Tuning a minibinder against release factor glutamine methyltransferase

The starting design is an 82-residue minibinder that rests its fourth strand, its helix and the following loop against release factor glutamine methyltransferase from Oscillospiraceae. Every structure here is computed rather than measured, as is every gain, loss or lack of change in binding.

Target: MTPKQALLEVKKQLEQAGVEDAAFDASCLLEYVAGKDWRWAVDTLSPEQCQQLEQLAARRAKREPLQYLLGQWPFLDFELKVGPGVLIPRSDTERLCELAAERLTDIPEPKVLDLCAGSGCVGLGIRSLVPTAQVTCLEKSPLALEYLTHNCAHALGEQGANPVEGDVFQFQTQLQPQQWDCIVSNPPYISAQEMKELEPELAFEPEMALEAEEQGLAFYQHIIPAYRFSLKPGGWMTVEIGYQQGNSVADLFVRAGYEQVQVHPDLAGLDRVVMARRPLEVEQAVEKISGK

Starting design: MEVTVNDPRVKASVKRERAEDGREIYVLTAKRFAEKGELRLERVVRAPGDASEEEYEEALRDGIAIVRSEASRKKYKVRVRR

Backbone model:
């Protein structure tokens, strides 16, 4: 079977299964099996390559996500290992990394806490943008933690972050006051109602990485007040949100005593990131001026 | 050779080169940049000189989707002219 024949056959199979861009998925599977230059590098696929391609195409036709079949996916300027049990990194999440990193450029060796780290894309993304950052990535899921541990060790060509197992709803009890220059999170934020409307591929991703109680707000309702004490005065907490949650999450920051609350859009103009600063401590300058 | 892409973060090119053995080849490049201009991702594919413009466009669309970290080519128009 030639590469061209294999492309057409896989494309047809994936179209019949309802895959939206069957041609792209087929070309990705061929690249996985036969290499980057697969269109022109070989005259025919080997029997082993054909068998591997058939097995991958059958899984894709059952709507298993392309990224799980490939085993890796790009994020910012590096690649992450992904597979069953971990949320697939989204390009929209790159904005979270960029906004958080902008607040760290003048801090030597900033300490960064990434809550609900998943694959590590956010924590490692910040380390990629701020090479001196000391990043800790918190993840509860044992399956996701396997990918996180691998990516922390390998994605940036060195140990880029420190993976830690823990529950975000309790981990704050292990932290010290004023420990972090930056706290960042892409938590689960999909409501139970929204979970019913997901694309077939999302059913393969872990529900615990997607769904949140309180109509998608439960993680913000905890993280924002409970982790404030461990953020240094003047430090920023930056979170990804669903596009309809801007006002609700911004209000949670205001009520928890943060200042300079900002809602930032993605490239499509939809609300994507909320960030806020822990206030600077009030100095007793008035008492010092009065002769103390 | 002229390439057009409707994503302001992405630049793509098709350049004619000669391989060391004298064969004409085309180097297909897709790059994605950050808002401040830093390079994020790059994909490079080498194609034979006698491939069709449609084949160059298809290979380049794949590279563009990958450098955008997107699982779809449907949002982009790519045109290659000799």
């Amino acid at each position: 079977m030639t590469p061209k024949q294999a492309l057409l056959e896989v494309k047809k199979q994936l179209e019949q299964a309802g895959v939206e861009d069957a041609a792209f998925d087929a070309s990705c599977l061929l690249e996985y099996v036969a290499g980057k230059d697969w269109r022109w590098a070989v005259d025919t696929l080997s029997p082993e390559q054909c068998q591997q391609l058939e097995q991958l195409a059958a899984r894709r036709a059952k709507r298993e996500p392309l990224q799980y079949l490939l085993g890796q996916w790009p994020f910012l300027d590096f690649e992450l290992k992904v597979g069953p049990g971990v949320l697939i990194p989204r390009s929209d999440t790159e904005r979270l990394c960029e906004l958080a990193a902008e607040r760290l450029t003048d801090i030597p060796e900033p300490k960064v806490l990434d809550l609900c780290a998943g694959s590590g894309c956010v924590g490692l993304g910040i380390r990629s943008l701020v090479p001196t950052a000391q990043v800790t990535c918190l993840e509860k899921s044992p399956l996701a933690l396997e990918y996180l541990t691998h990516n922390c060790a390998h994605a940036l060509g060195e140990q880029g972050a420190n993976p830690v197992e823990g529950d975000v709803f309790q981990f704050q009890t292990q932290l010290q006051p004023q420990q972090w220059d930056c706290i960042v999170s892409n938590p689960p934020y999909i409501s139970a109602q929204e979970m019913k409307e997901l694309e077939p591929e999302l059913a393969f991703e872990p529900e615990m990485a997607l769904e949140a109680e309180e109509q998608g707000l439960a993680f913000y309702q905890h993280i924002i007040p409970a982790y404030r004490f461990s953020l240094k005065p003047g430090g920023w907490m930056t979170v990804e949100i669903g596009y309809q949650q801007g006002n609700s999450v911004a209000d949670l920051f205001v009520r928890a005593g943060y200042e300079q609350v900002q809602v930032h859009p993605d490239l499509a103009g939809l609300d994507r990131v909320v960030m806020a600063r822990r206030p600077l401590e009030v100095e007793q300058a008035v008492e010092k001026i009065s002769g103390k | 050779m002229e390439v057009t892409v409707n994503d302001p973060r992405v630049k793509a090119s098709v350049k004619r080169e000669r391989a060391e053995d004298g064969r004409e080849i085309y180097v297909l490049t897709a790059k994605r940049f950050a808002e401040k201009g830093e390079l994020r991702l790059e994909r490079v594919v080498r194609a034979p000189g006698d491939a069709s413009e449609e084949e160059y466009e298809e290979a380049l669309r794949d590279g563009i989707a990958i450098v955008r970290s997107e699982a779809s080519r449907k949002k982009y128009k790519v045109r290659v002219r000799r």

The first candidate combines A65S and S69I. Binder Ala65 rests on target Phe24, while Ser69 touches target Pro74 and hydrogen-bonds to its backbone. The pair is predicted to bind more weakly than the start and is dropped. Ser65 still meets Phe24, but Ile69 trades the hydrogen bond for packing, and the binder shifts, taking its Asp62 and Arg73 off Phe24. Isoleucine may be too bulky here.

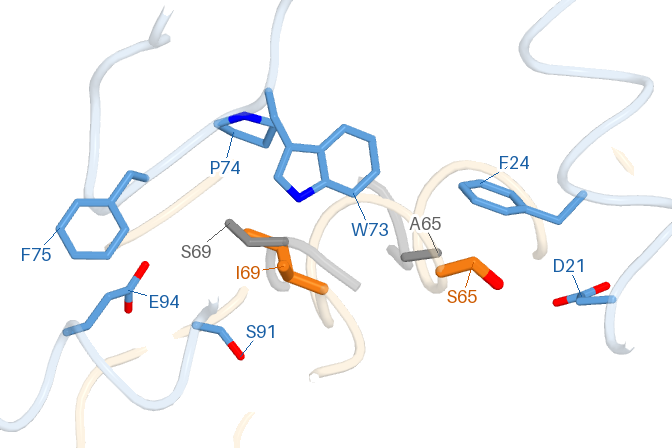
S69I and A65S near target Phe24, Trp73 and Pro74, with old side chains gray, new ones orange and target residues blue. Only one of the repeated predictions is pictured each time, with dashes for its possible hydrogen bonds; the text goes by what most predictions agree on, which may be fewer bonds.

Next come S69R and S72H, replacing serines that hydrogen-bond to target Pro74 and Asp21. Predicted binding is weaker. Arg69 makes only a backbone hydrogen bond to target Ser91, His72 finds no steady partner, and the binder moves again, suggesting that this loop accommodates large replacements poorly.

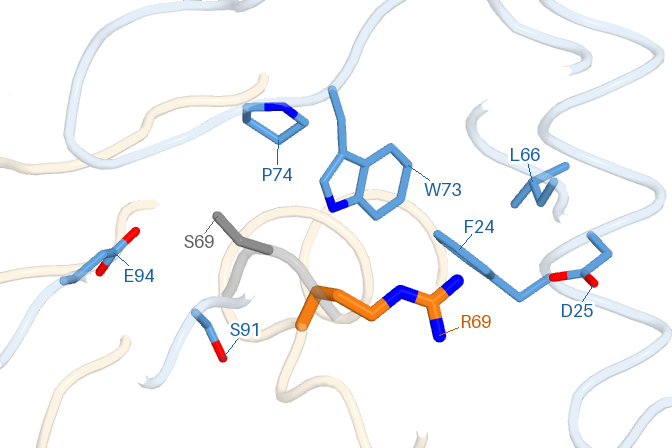
S69R beside target Trp73, Pro74 and Ser91.

R73H and K74R alter the same loop, where Arg73 contacts target Asp21 and Phe24, and Lys74 contacts target Glu20 and Asp21. This candidate is also predicted to bind more weakly. His73 keeps both partners, while Arg74 swaps a hydrogen bond to Glu20's backbone for a salt bridge and leaves Asp21. The new charge pair apparently cannot compensate for the altered fit.

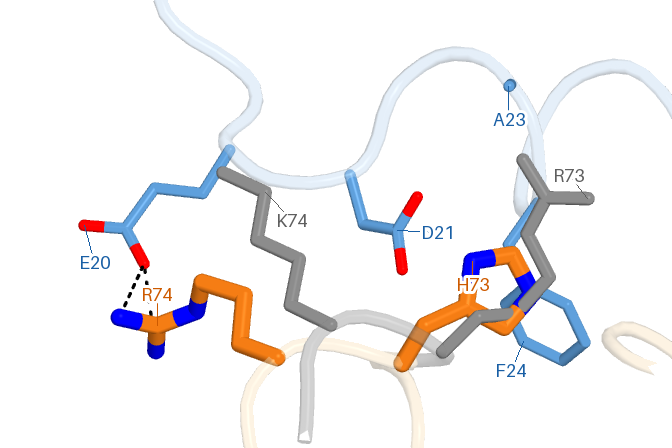
R73H and K74R with target Glu20, Asp21 and Phe24.

R32A and R73K replace the binder arginines that pair with target Glu94 and lie on target Phe24, respectively. Binding is predicted to be far weaker. The binder cannot be placed reliably, so contacts offer no explanation.

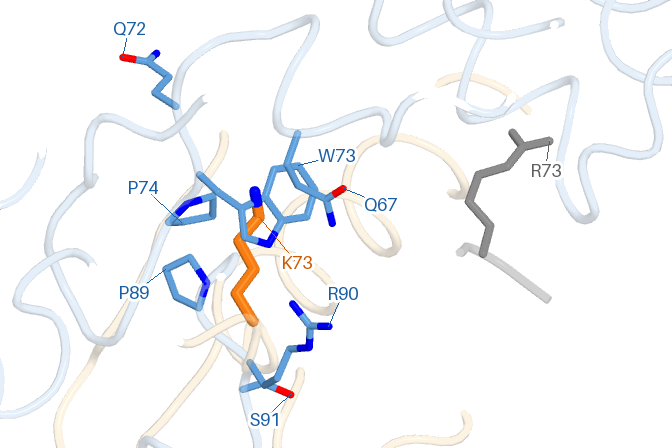
R73K, overlaid on the earlier design's pose, near target Trp73, Pro74 and Ser91.

In E35R with R40Q, the original Glu35 grazes target Arg95, and Arg40 touches target Leu76 and pairs with Glu98. Predicted affinity hardly moves, so the start remains the best design so far. Arg35 sits near a like charge, Arg95, and Gln40 meets target Asp77. New contacts from binder Arg9 and Arg32 may offset the lost salt bridge.

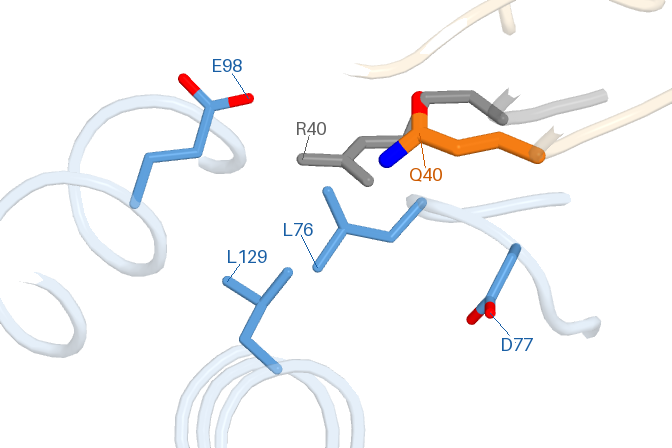
R40Q among target Leu76, Asp77 and Glu98.

L41R arrives with Y56L. Binder Leu41 lies against target Pro74, Leu76 and Asp77, while Tyr56 has no steady contact. The candidate is predicted to bind more tightly, and both mutations carry forward. Arg41 keeps Pro74, hydrogen-bonds to the target backbone at Leu76 and Phe78, and forms a salt bridge with Glu79. Arginine's greasy stem and charged tip plausibly suit this mixed surface, although Leu56, without a steady contact in this model, could also contribute.

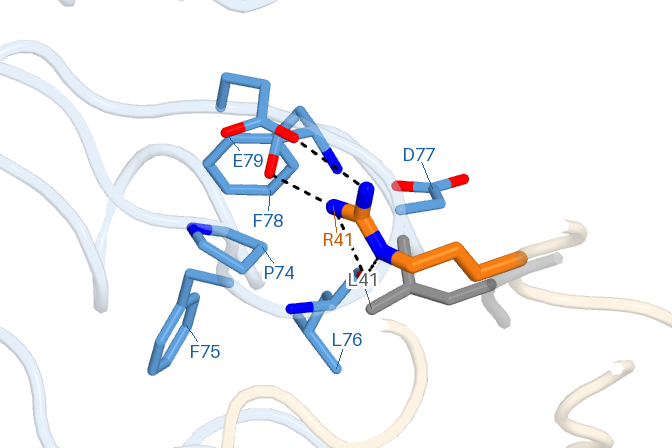
L41R with target Pro74, Leu76, Phe78 and Glu79.

On that background, R32Y and E55D change the arginine paired with target Glu94 and a helix glutamate brushing target Trp40. Predicted binding tightens again, making this the best design so far. Tyr32 both hydrogen-bonds to Glu94 and lies against it, while Asp55 only skims the target. The ring may fit more snugly than a flexible arginine, but neither mutation is tested alone.

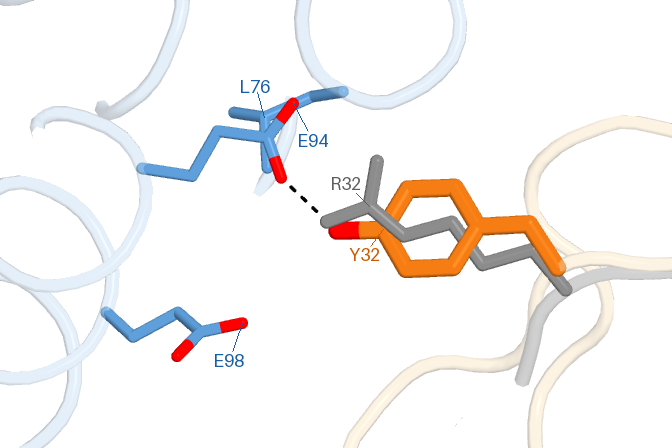
R32Y near target Leu76, Glu94 and Glu98.

S69G is then paired with R79K. Binder Ser69 now hydrogen-bonds to target Trp73 and Pro74, and Arg79 has no lasting partner. Binding is predicted to stay about level, and neither is kept. Gly69 retains the backbone bond to Trp73, and binder Asp55 gains a salt bridge to target Lys4. Small size may matter more at position 69 than the hydroxyl.

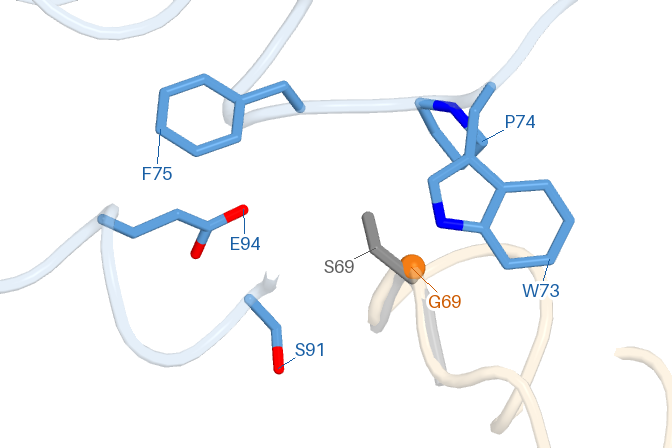
S69G beside target Trp73 and Pro74.

Y32R and L56F replace the tyrosine on target Glu94 and the leucine, which in the best design so far rests on target Trp40. The result is predicted to bind far more weakly. Arg32 regains its salt bridge, Phe56 scarcely reaches Trp40, and binder Arg9 loses its pairing with target Glu98. Poorer packing at both sites is a plausible cause.

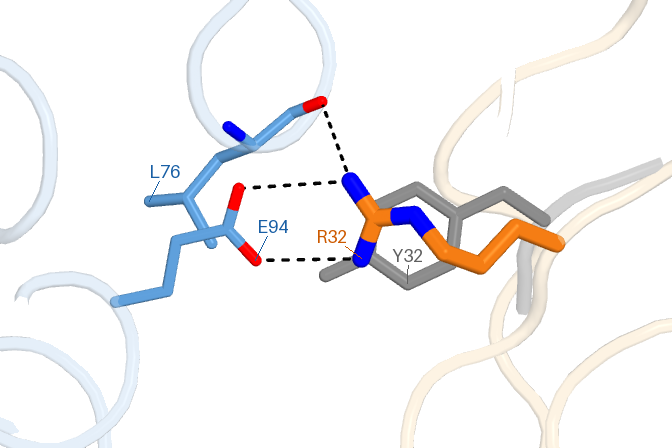
Y32R with target Leu76 and Glu94.

Another candidate joins T4E, at a binder position without steady target contact, to S69G at the serine on target Pro74. Predicted binding is essentially unchanged. Glu4 finds no partner, Gly69 holds target Trp73, and binder Arg41 loses its bond to Phe78 at little apparent cost.

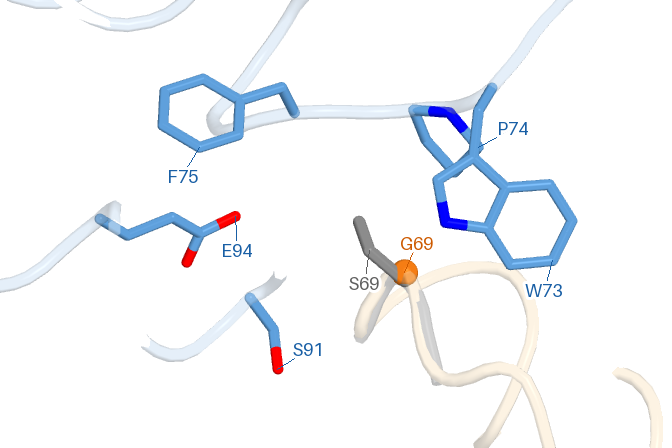
S69G near target Trp73, Pro74 and Phe75.

E24P, at another binder position lacking a steady partner, accompanies the same S69G. Again the predicted affinity is similar. Pro24 stays out of the interface, Gly69 keeps its backbone bond, and Arg41 loses its bond to target Leu76. Glycine seems tolerated, with no evident advantage.

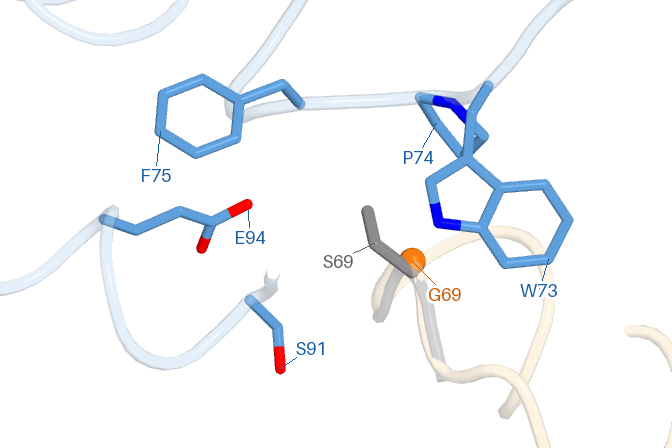
S69G with target Trp73, Pro74 and Ser91.

D62E and R68D both fall in the binder's helix. Asp62 touches target Phe24, hydrogen-bonds to Ser27 and pairs with Arg39, while Arg68 pairs with target Glu94. Much weaker binding is predicted. Glu62 keeps the salt bridge but loses Phe24 and the hydrogen bond, Asp68 has no steady contact, and binder Tyr32 loses its bond to Glu94. Extra length at 62 and a negative charge near Glu94 could both hurt.

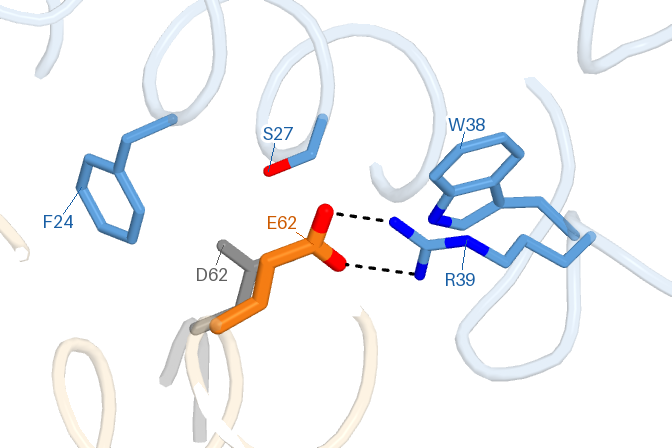
D62E among target Phe24, Ser27 and Arg39.

P48G and A59V change two binder residues lying on target Trp40, with Ala59 also touching Arg39. This candidate is predicted to bind about as tightly as the best design so far. Gly48 makes only glancing contact and Val59 keeps just Arg39. Binder Ala19, Arg23 and Ile25 take up Trp40, perhaps compensating.

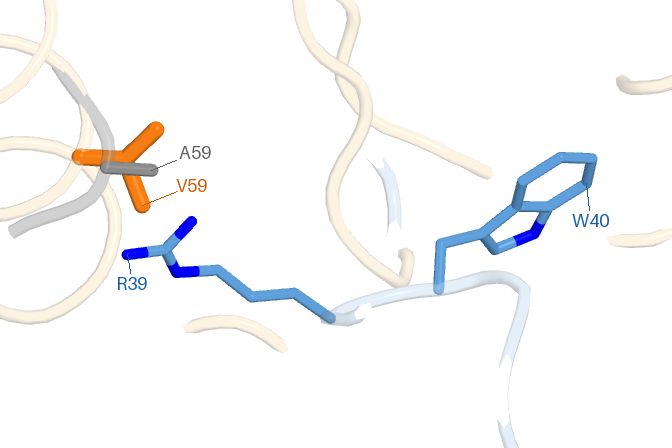
A59V beside target Arg39 and Trp40.

A47V and K74R replace an alanine on target Trp40 and the lysine on target Glu20 and Asp21. Little changes in predicted binding. Val47 meets target Arg39 instead, and Arg74 keeps both neighbours but loses the bond to Glu20's backbone. Binder Ala19, Arg23 and Ile25 again cover Trp40, which may balance the losses.

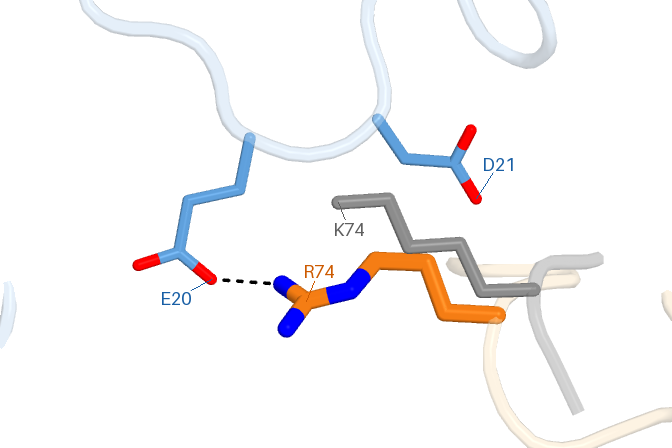
K74R with target Glu20 and Asp21.

A47F and S72Y put rings in place of that alanine and the serine bonded to target Asp21. The pair is predicted to bind more weakly. Phe47 moves to target Arg39, which binder Ala59 leaves, and Tyr72 touches Asp21 without a hydrogen bond. His72 also lacked that bond, so its loss may matter.

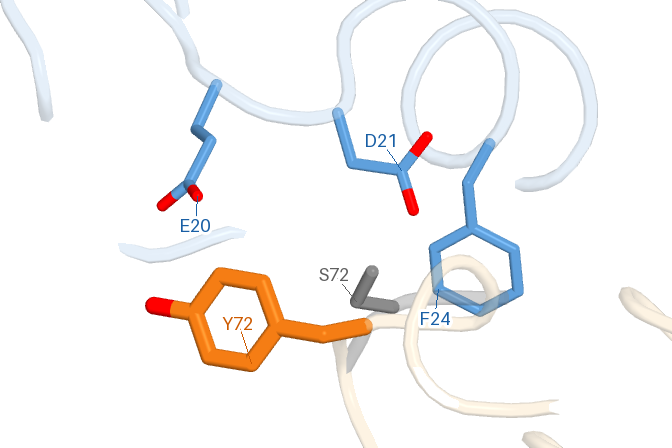
S72Y near target Glu20, Asp21 and Phe24.

The best design overall carries R32Y, L41R, E55D and Y56L. It is predicted to bind far more tightly than the start, with a confidently modelled interface.

Final design: MEVTVNDPRVKASVKRERAEDGREIYVLTAKYFAEKGELRRERVVRAPGDASEEDLEEALRDGIAIVRSEASRKKYKVRVRR

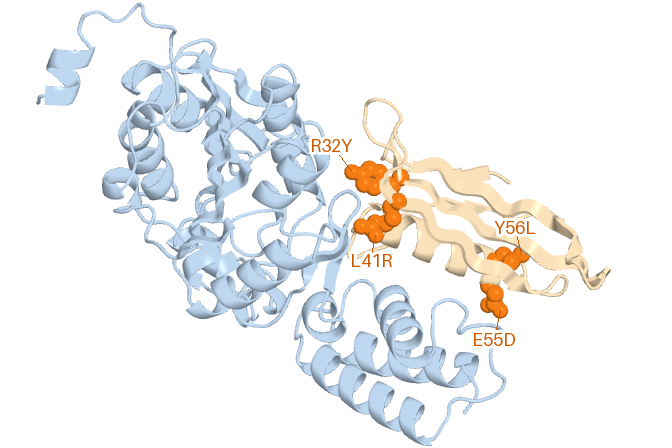
The final complex, with the target pale blue, the binder pale orange and side chains that differ from the start as orange spheres.

For this target, the predictions favor an arginine at binder position 41 to reach exposed target backbone and Glu79, and Tyr32 with Arg68 to engage target Glu94. They favor modest nonpolar side chains, including Leu56, around target Trp40, and a short acid at 62 between target Phe24, Ser27 and Arg39. In the loop, they prefer serine or glycine at 69, serine at 72 and arginine at 73. They disfavor bulk at 69 or 72, aromatic rings at 56 and an acid at 68, though each of these preferences is inferred from mutations made in pairs.